User: The target is ORF066: MTPEQTNALTLIYYYLRQEAADDYETYEHATIKKDGNVEMIEISREQHLEEAMKWAVQEIEKQFKLVPEPNKPTIERN
The starting nanobody, numbered sequentially along its chain: QVQLVESGGGLAKPGGSLRLSCVATGTIFNPLIMGWYRQAPGKDRELVAEIMVDGSARYADSVKGRFTISRDDAKNAVYLQMSDLKSEDTAVYYCNIRSYENIFVEDPRQDYWGQGTRVTVSS

Reply: Nothing here is measured; all structures and effects on binding are computed.

User: The first step swaps N30W in CDR1, S56Q in CDR2 and F104T in CDR3. N30 hydrogen-bonds to target N7 and touches L11, S56 lies against target H29, and F104 covers target M1 and T6. How does predicted affinity change?

Reply: It falls, and the model cannot place the binder reliably. Losing a polar bond and an aromatic contact may both matter. The starting design remains the template.

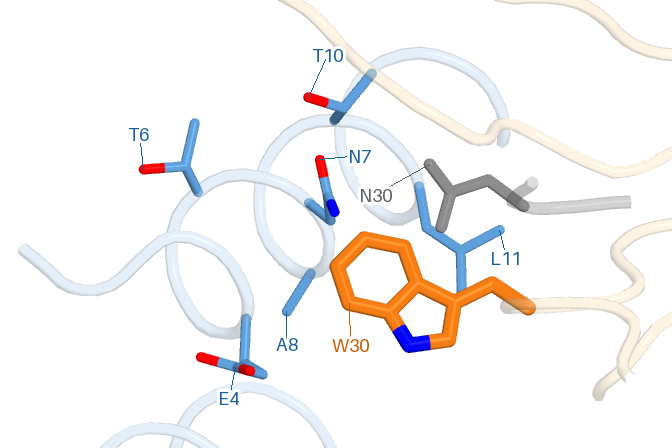
N30W near target N7, T10 and L11, with the old side chain gray, the new one orange and target residues blue. Throughout, dashed lines are the polar contacts of just the one model drawn; the description keeps to bonds found in a majority of the models.

User: Is the binder improved by L32I, S56A and N102Q? L32 in CDR1 nestles among target L11, Y14 and Y15, S56 meets target H29, and N102 in CDR3 grazes target T6 and T10.

Reply: It appears not; predicted binding worsens, with no dependable pose. Isoleucine branches closer to the backbone than leucine and might fit that helix face poorly, though the swaps cannot be separated.

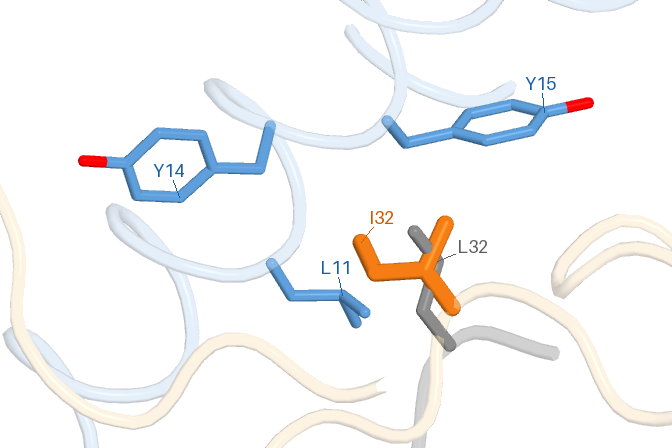
L32I beside target L11, Y14 and Y15.

User: Do G55W and I103W sacrifice binding strength? G55 in CDR2 only brushes target H29. I103 in CDR3 rests on target L9, T10 and Y13, with a backbone hydrogen bond to T10.

Reply: No, predicted strength is preserved. The binder's W55 touches target A30 and V38 and forms a backbone bond with A30. W103 retains only target L9, and F104 leaves target M1. Gains and losses may cancel, and the template stays.

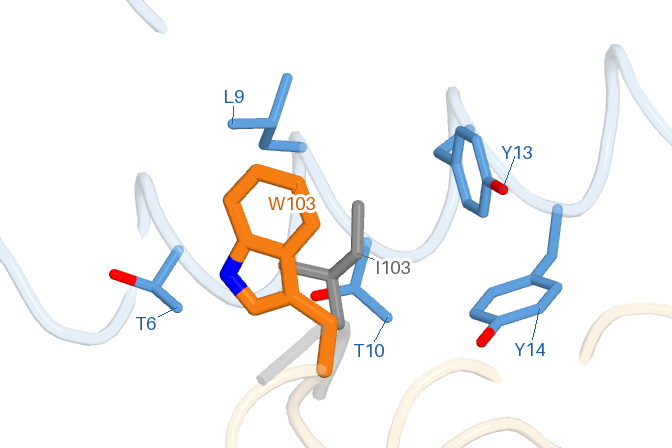
I103W beside target L9, T10 and Y13.

User: M52 in CDR2 touches target Y15, A57 pairs backbones with target E28, and F104 covers target M1 and T6. Would M52A, A57H and F104W be expected to raise or lower binding?

Reply: Lower it, most likely. No trustworthy complex emerges. Alanine may leave a gap at Y15, or the larger rings may crowd their neighbors.

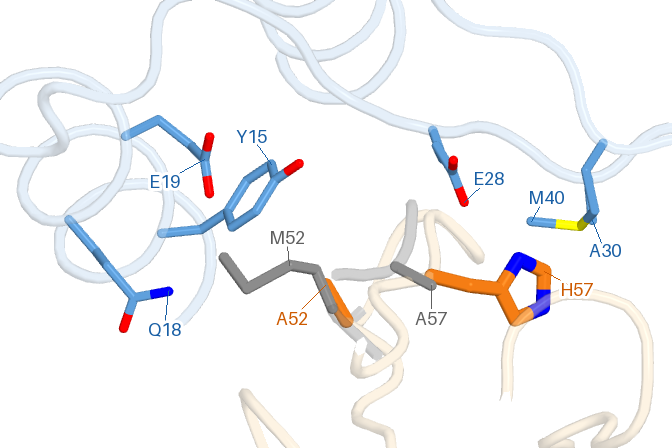
A57H and M52A near target Y15, E28 and M40.

User: Y100 in CDR3 leans on target Y14. Describe the change in predicted affinity from Y100P.

Reply: Predicted affinity falls, and the binding position becomes uncertain. Proline removes the aromatic ring and restricts the backbone, so it could cost the Y14 contact, the loop's shape or both.

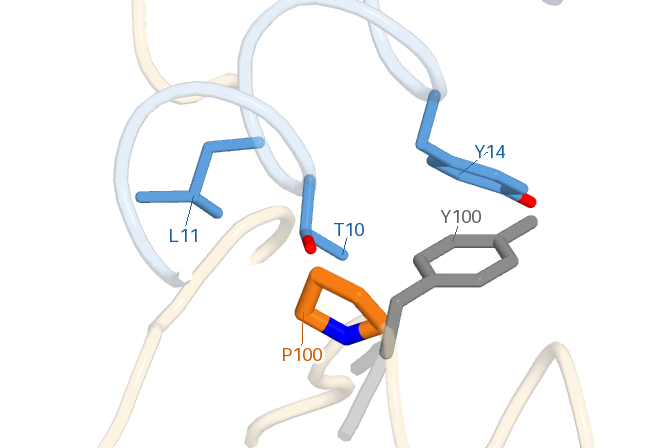
Y100P beside target Y14.

User: Y100 and its CDR3 neighbor P108 both contact target Y14. Is the binder improved by Y100W with P108Y?

Reply: It appears not; modelled binding worsens and no pose is convincing. Larger rings may not fit together around Y14, and the loop may depend on proline's rigidity.

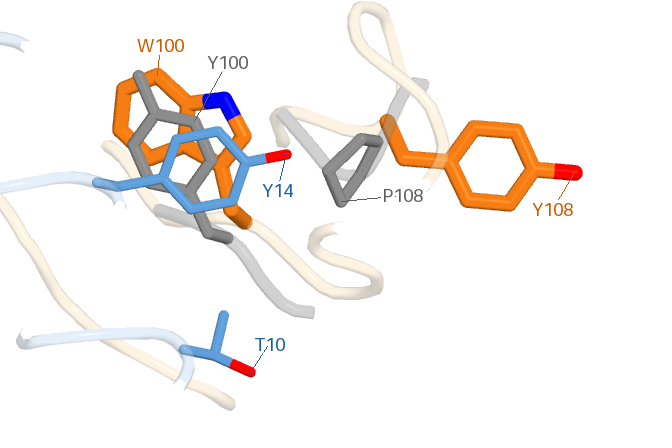
Y100W and P108Y near target T10 and Y14.

User: Does M52Y, at the CDR2 contact with target Y15, sacrifice binding strength?

Reply: No, strength is predicted to be preserved. Y52 still lies against Y15, while the binder's R58 loses its salt bridge to target D22. A ring seems to fit here without any net benefit, so the template keeps methionine.

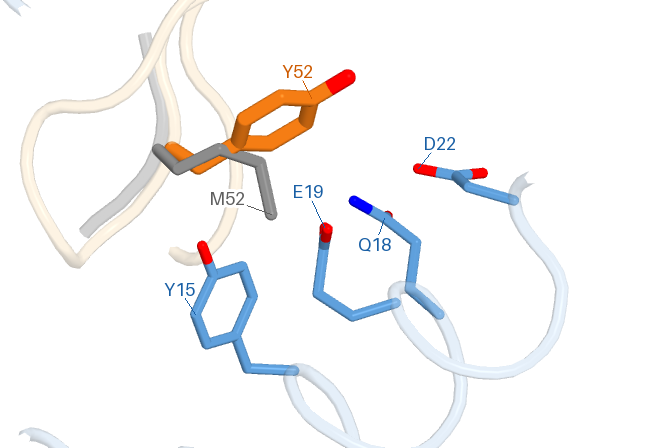
M52Y near target Y15, Q18 and D22.

User: D54 in CDR2 hydrogen-bonds to target Y15 and presses on Y15 and W55. S56 touches target H29, and Y100 touches target Y14. Would D54S, S56N and Y100H raise or lower expected binding?

Reply: Neither; they would likely leave it unchanged. S54 and H100 keep the old contacts, and N56 bonds to target Y15 and reaches H48. The binder's A57 and Y59 let go of target E28, perhaps offsetting that gain. Nothing is carried forward.

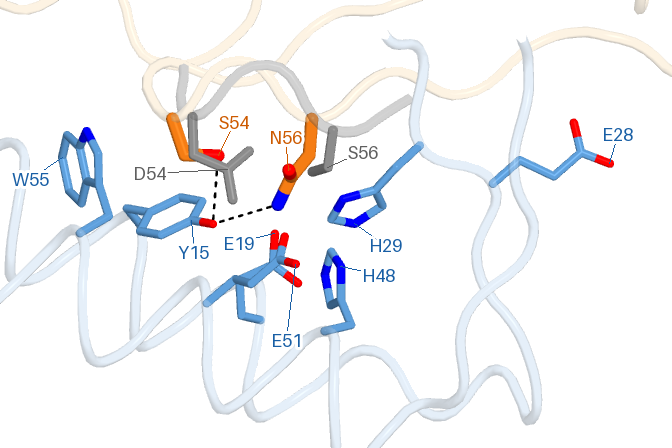
D54S and S56N near target Y15, H29, H48 and W55.

User: What happens to predicted affinity with S56Y, Y100G and I103L? The old residues touch target H29, Y14 and the L9, T10 and Y13 patch, respectively.

Reply: It falls, and the model finds no clear placement. Glycine is a plausible cause, since it removes the ring facing Y14 and loosens CDR3, but this step cannot judge each swap.

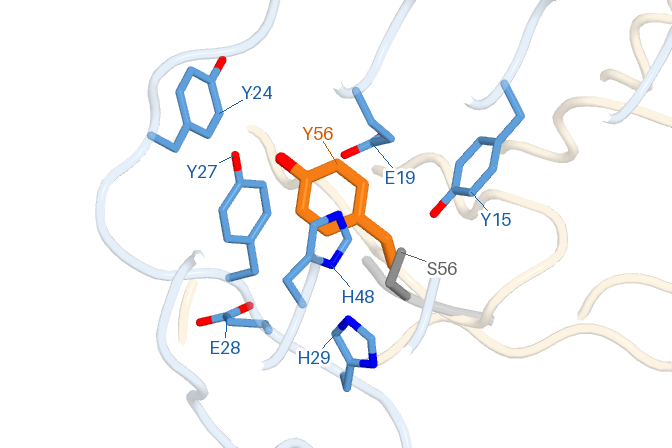
S56Y near target Y27, E28, H29 and H48.

User: Is the binder improved by D54R alone, which reverses the charge against target Y15 and W55?

Reply: It appears so; predicted binding strengthens, and R54 enters the template. It keeps the Y15 hydrogen bond and lies on both rings, a setting that can suit arginine's long, flat-ended side chain. Yet L32 loses target L11, V53 loses target W55 and R58 loses its salt bridge to target D22, so the contacts do not explain the gain.

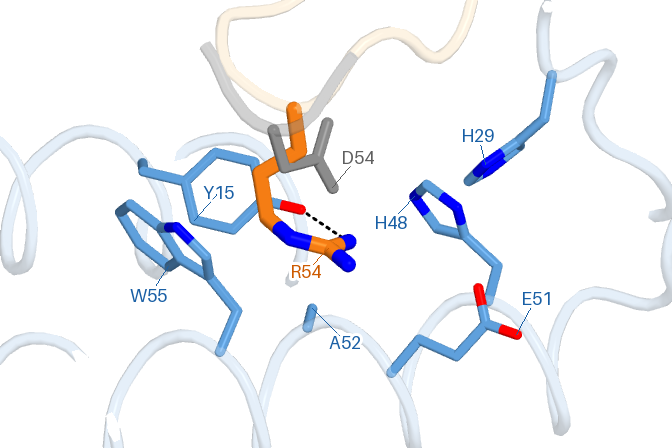
D54R near target Y15, E51 and W55.

User: Do A57I and Y100H sacrifice binding strength? A57 has the backbone bond with target E28, and Y100 rests on target Y14.

Reply: Yes, predicted strength drops sharply, leaving no credible pose. H100 is tolerated in an earlier combination, so suspicion leans toward isoleucine crowding the target's strand, although the template now differs.

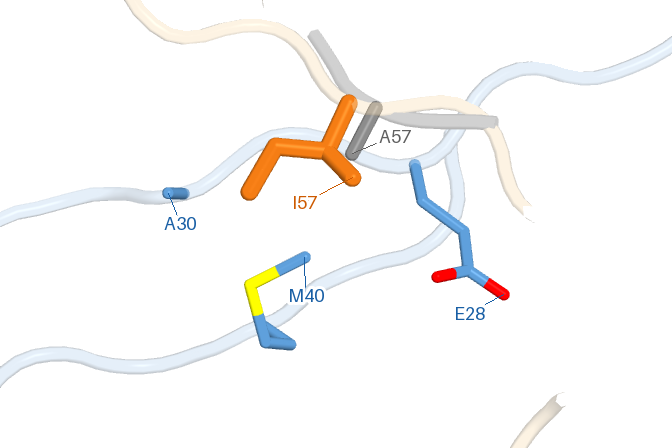
A57I near target E28, A30 and M40.

User: L32 now touches target Y14 and Y15, V53 in CDR2 touches target L11 and Y15, and Y100 touches target Y14. Would L32G, V53T and Y100G be expected to raise or lower binding?

Reply: Lower it, most likely, and by a lot. The model cannot settle on a complex. Together the swaps strip hydrophobic surface from all three loops where they meet the same helix, which probably undermines the interface's core.

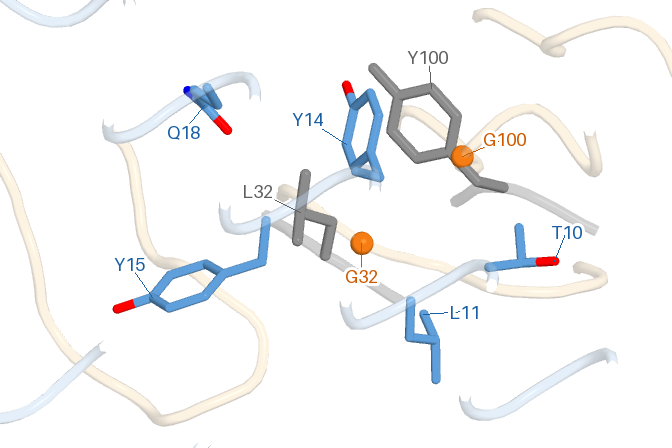
L32G and Y100G near target L11, Y14 and Y15.

User: Describe the predicted effect of L32V, R54N and F104P. L32 contacts target Y14 and Y15, R54 contacts target Y15 and W55, and F104 contacts target M1 and T6.

Reply: Predicted affinity falls, with the binder's orientation in doubt. Each side chain gets shorter, so several contacts may slip out of reach at once.

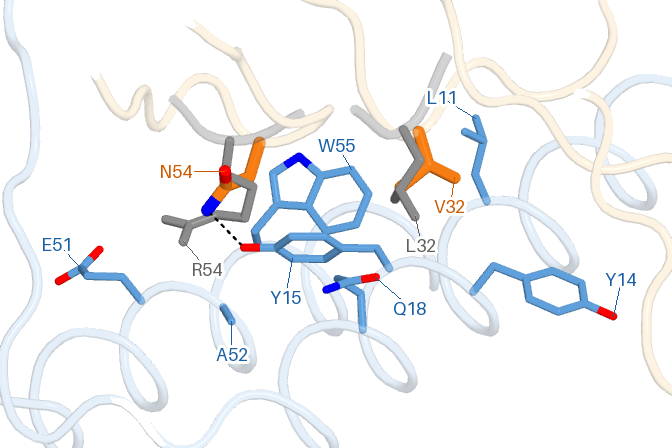
R54N and L32V near target Y14, Y15 and W55.

User: Is the binder improved by I28V and I103L? I28 in CDR1 has no lasting target contact. I103 sits on target L9, T10 and Y13, its backbone bonded to T10.

Reply: It appears so; modelled binding improves, and both swaps join the template. V28 also makes no stable contact, while L103 keeps target L9, T10 and the hydrogen bond but drops Y13. Leucine might sit more comfortably, or valine might adjust CDR1; the contacts do not say which.

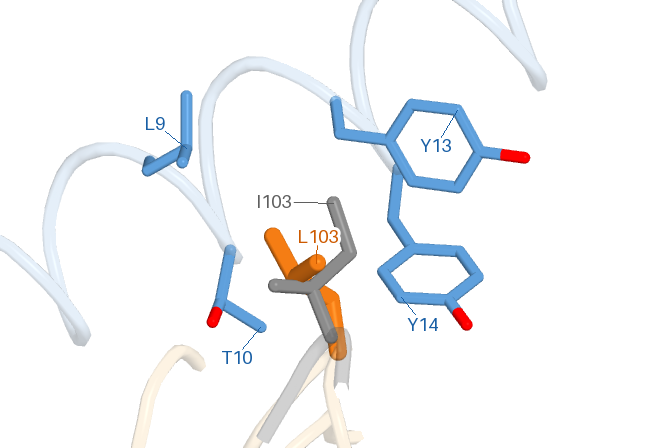
I103L beside target L9, T10 and Y13.

User: Do I33S, R54D and S56Y sacrifice binding strength? I33 in CDR1 touches target Q18, R54 engages target Y15 and W55, and S56 now lies against target Y27 and H29.

Reply: No, predicted strength improves, and all three are kept. S33 leaves the interface, D54 maintains the Y15 bond and both ring contacts, and Y56 reaches target H48 and bonds to the backbone of E28. N30 trades a bond to target N7's backbone for one to its side chain and adds T10, and V53 regains target W55. M52 loses target Q18, and G55 loses a backbone bond with target A30. Tyrosine bridging strand and helix may help, but no swap is isolated.

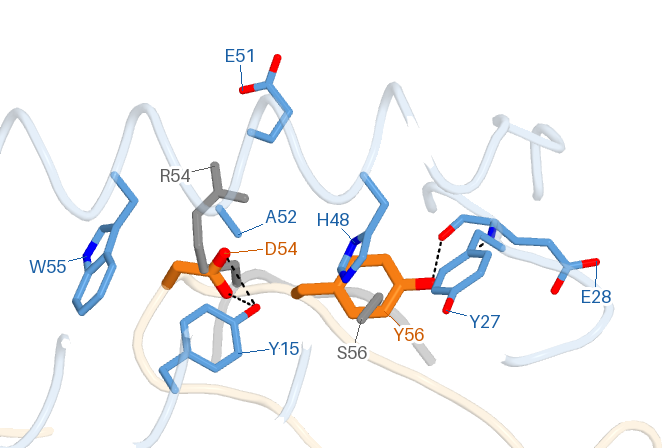
R54D and S56Y near target Y15, E28, H48 and W55.

User: D54 holds target Y15 and W55, and L103 holds target L9 and T10. Relative to the template, would D54T and L103I raise or lower expected binding?

Reply: Lower it considerably, most likely. T54 keeps the same partners, I103 adds target Y13 and Y14, Y56 gains target Y27 and H29, and R58 recovers its salt bridge to target D22. However, Y56 loses its bond to target E28, and V53 loses target Y15. Those losses may matter more than the added contacts.

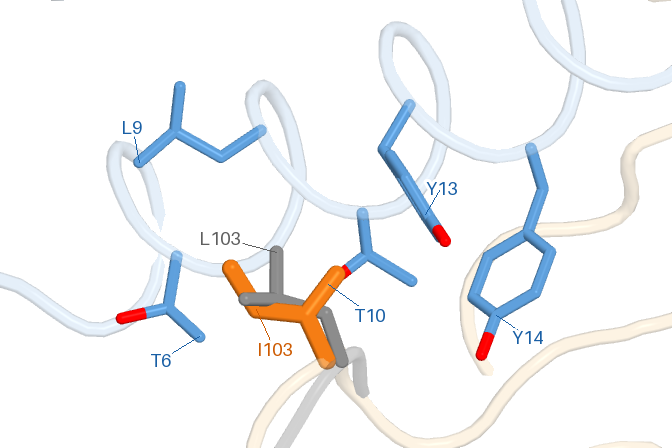
L103I beside target L9, T10, Y13 and Y14.

User: How does predicted affinity respond to Y56S, S99I and N102D? Y56 bonds to target E28 and touches H48. In CDR3, S99 has no consistent target contact and N102 skims target T6 and T10.

Reply: It falls steeply, and the binder shifts. S56 touches target H29, I99 gains no partner, and D102 only grazes target T10. A57 and Y59 return to target E28, but N30 loses target N7 and T10. Y56 may have been steadying the pose, though the CDR3 swaps could also be responsible.

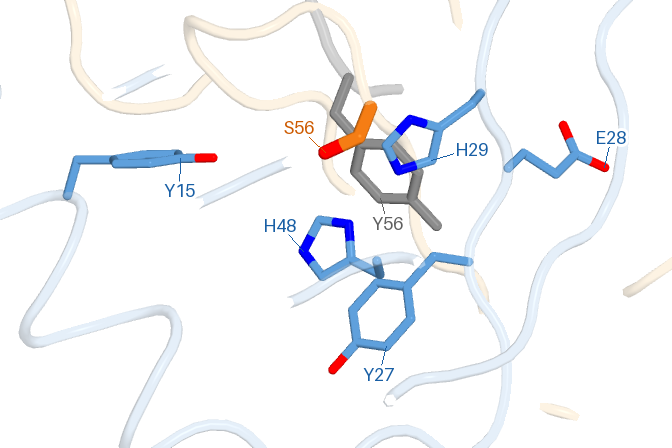
Y56S near target E28, H29 and H48.

User: F104 covers target M1 and T6. Is the binder improved by F104Y?

Reply: It appears not; predicted binding stays about level. Y104 keeps T6 and loses M1, which suggests that the M1 contact adds little. The template retains phenylalanine.

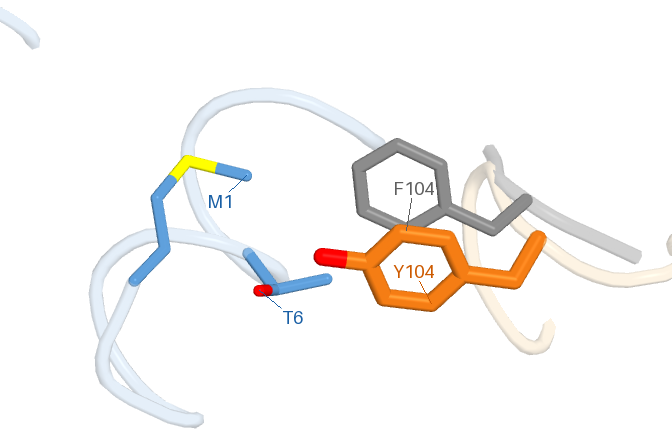
F104Y beside target M1 and T6.

User: Which design comes out best, and what does this target want from a binder?

Reply: The best carries I28V, I33S, S56Y and I103L, with position 54 back to aspartate. It is predicted to bind far better than the start, with moderate confidence in the interface.

Its sequence is: QVQLVESGGGLAKPGGSLRLSCVATGTVFNPLSMGWYRQAPGKDRELVAEIMVDGYARYADSVKGRFTISRDDAKNAVYLQMSDLKSEDTAVYYCNIRSYENLFVEDPRQDYWGQGTRVTVSS

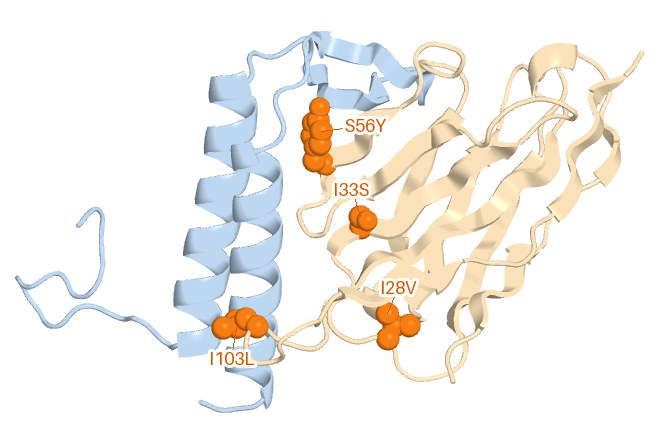
The final complex, with the target pale blue, the binder pale orange and side chains that differ from the start as orange spheres.

The predictions favor hydrophobic cover over target L11, Y14 and Y15, supplied by the binder's L32, M52, V53, Y100 and P108. Tyrosine is tolerated at 52, and histidine at 100 in one combination. Binder position 54 appears to suit a hydrogen-bonding side chain against target Y15 and W55, with neither charge required. Along the same helix as Y15, the binder's N30 and R98 provide polar bonds to target N7 and Q18, although R98 is never varied.

Toward that helix's beginning, the predictions favor leucine at binder 103, on target L9 and T10, and phenylalanine or tyrosine at 104. On the strand side they favor tyrosine at binder 56, reaching target E28 and H48, while R58, Y59 and K64 meet target Y24, M40 and E28, respectively.

They argue against proline at binder 100 and, less directly, against glycine there, replacing L32 or enlarging A57. Most of these preferences come from grouped swaps and remain tentative, and extra contacts alone do not signal stronger predicted binding.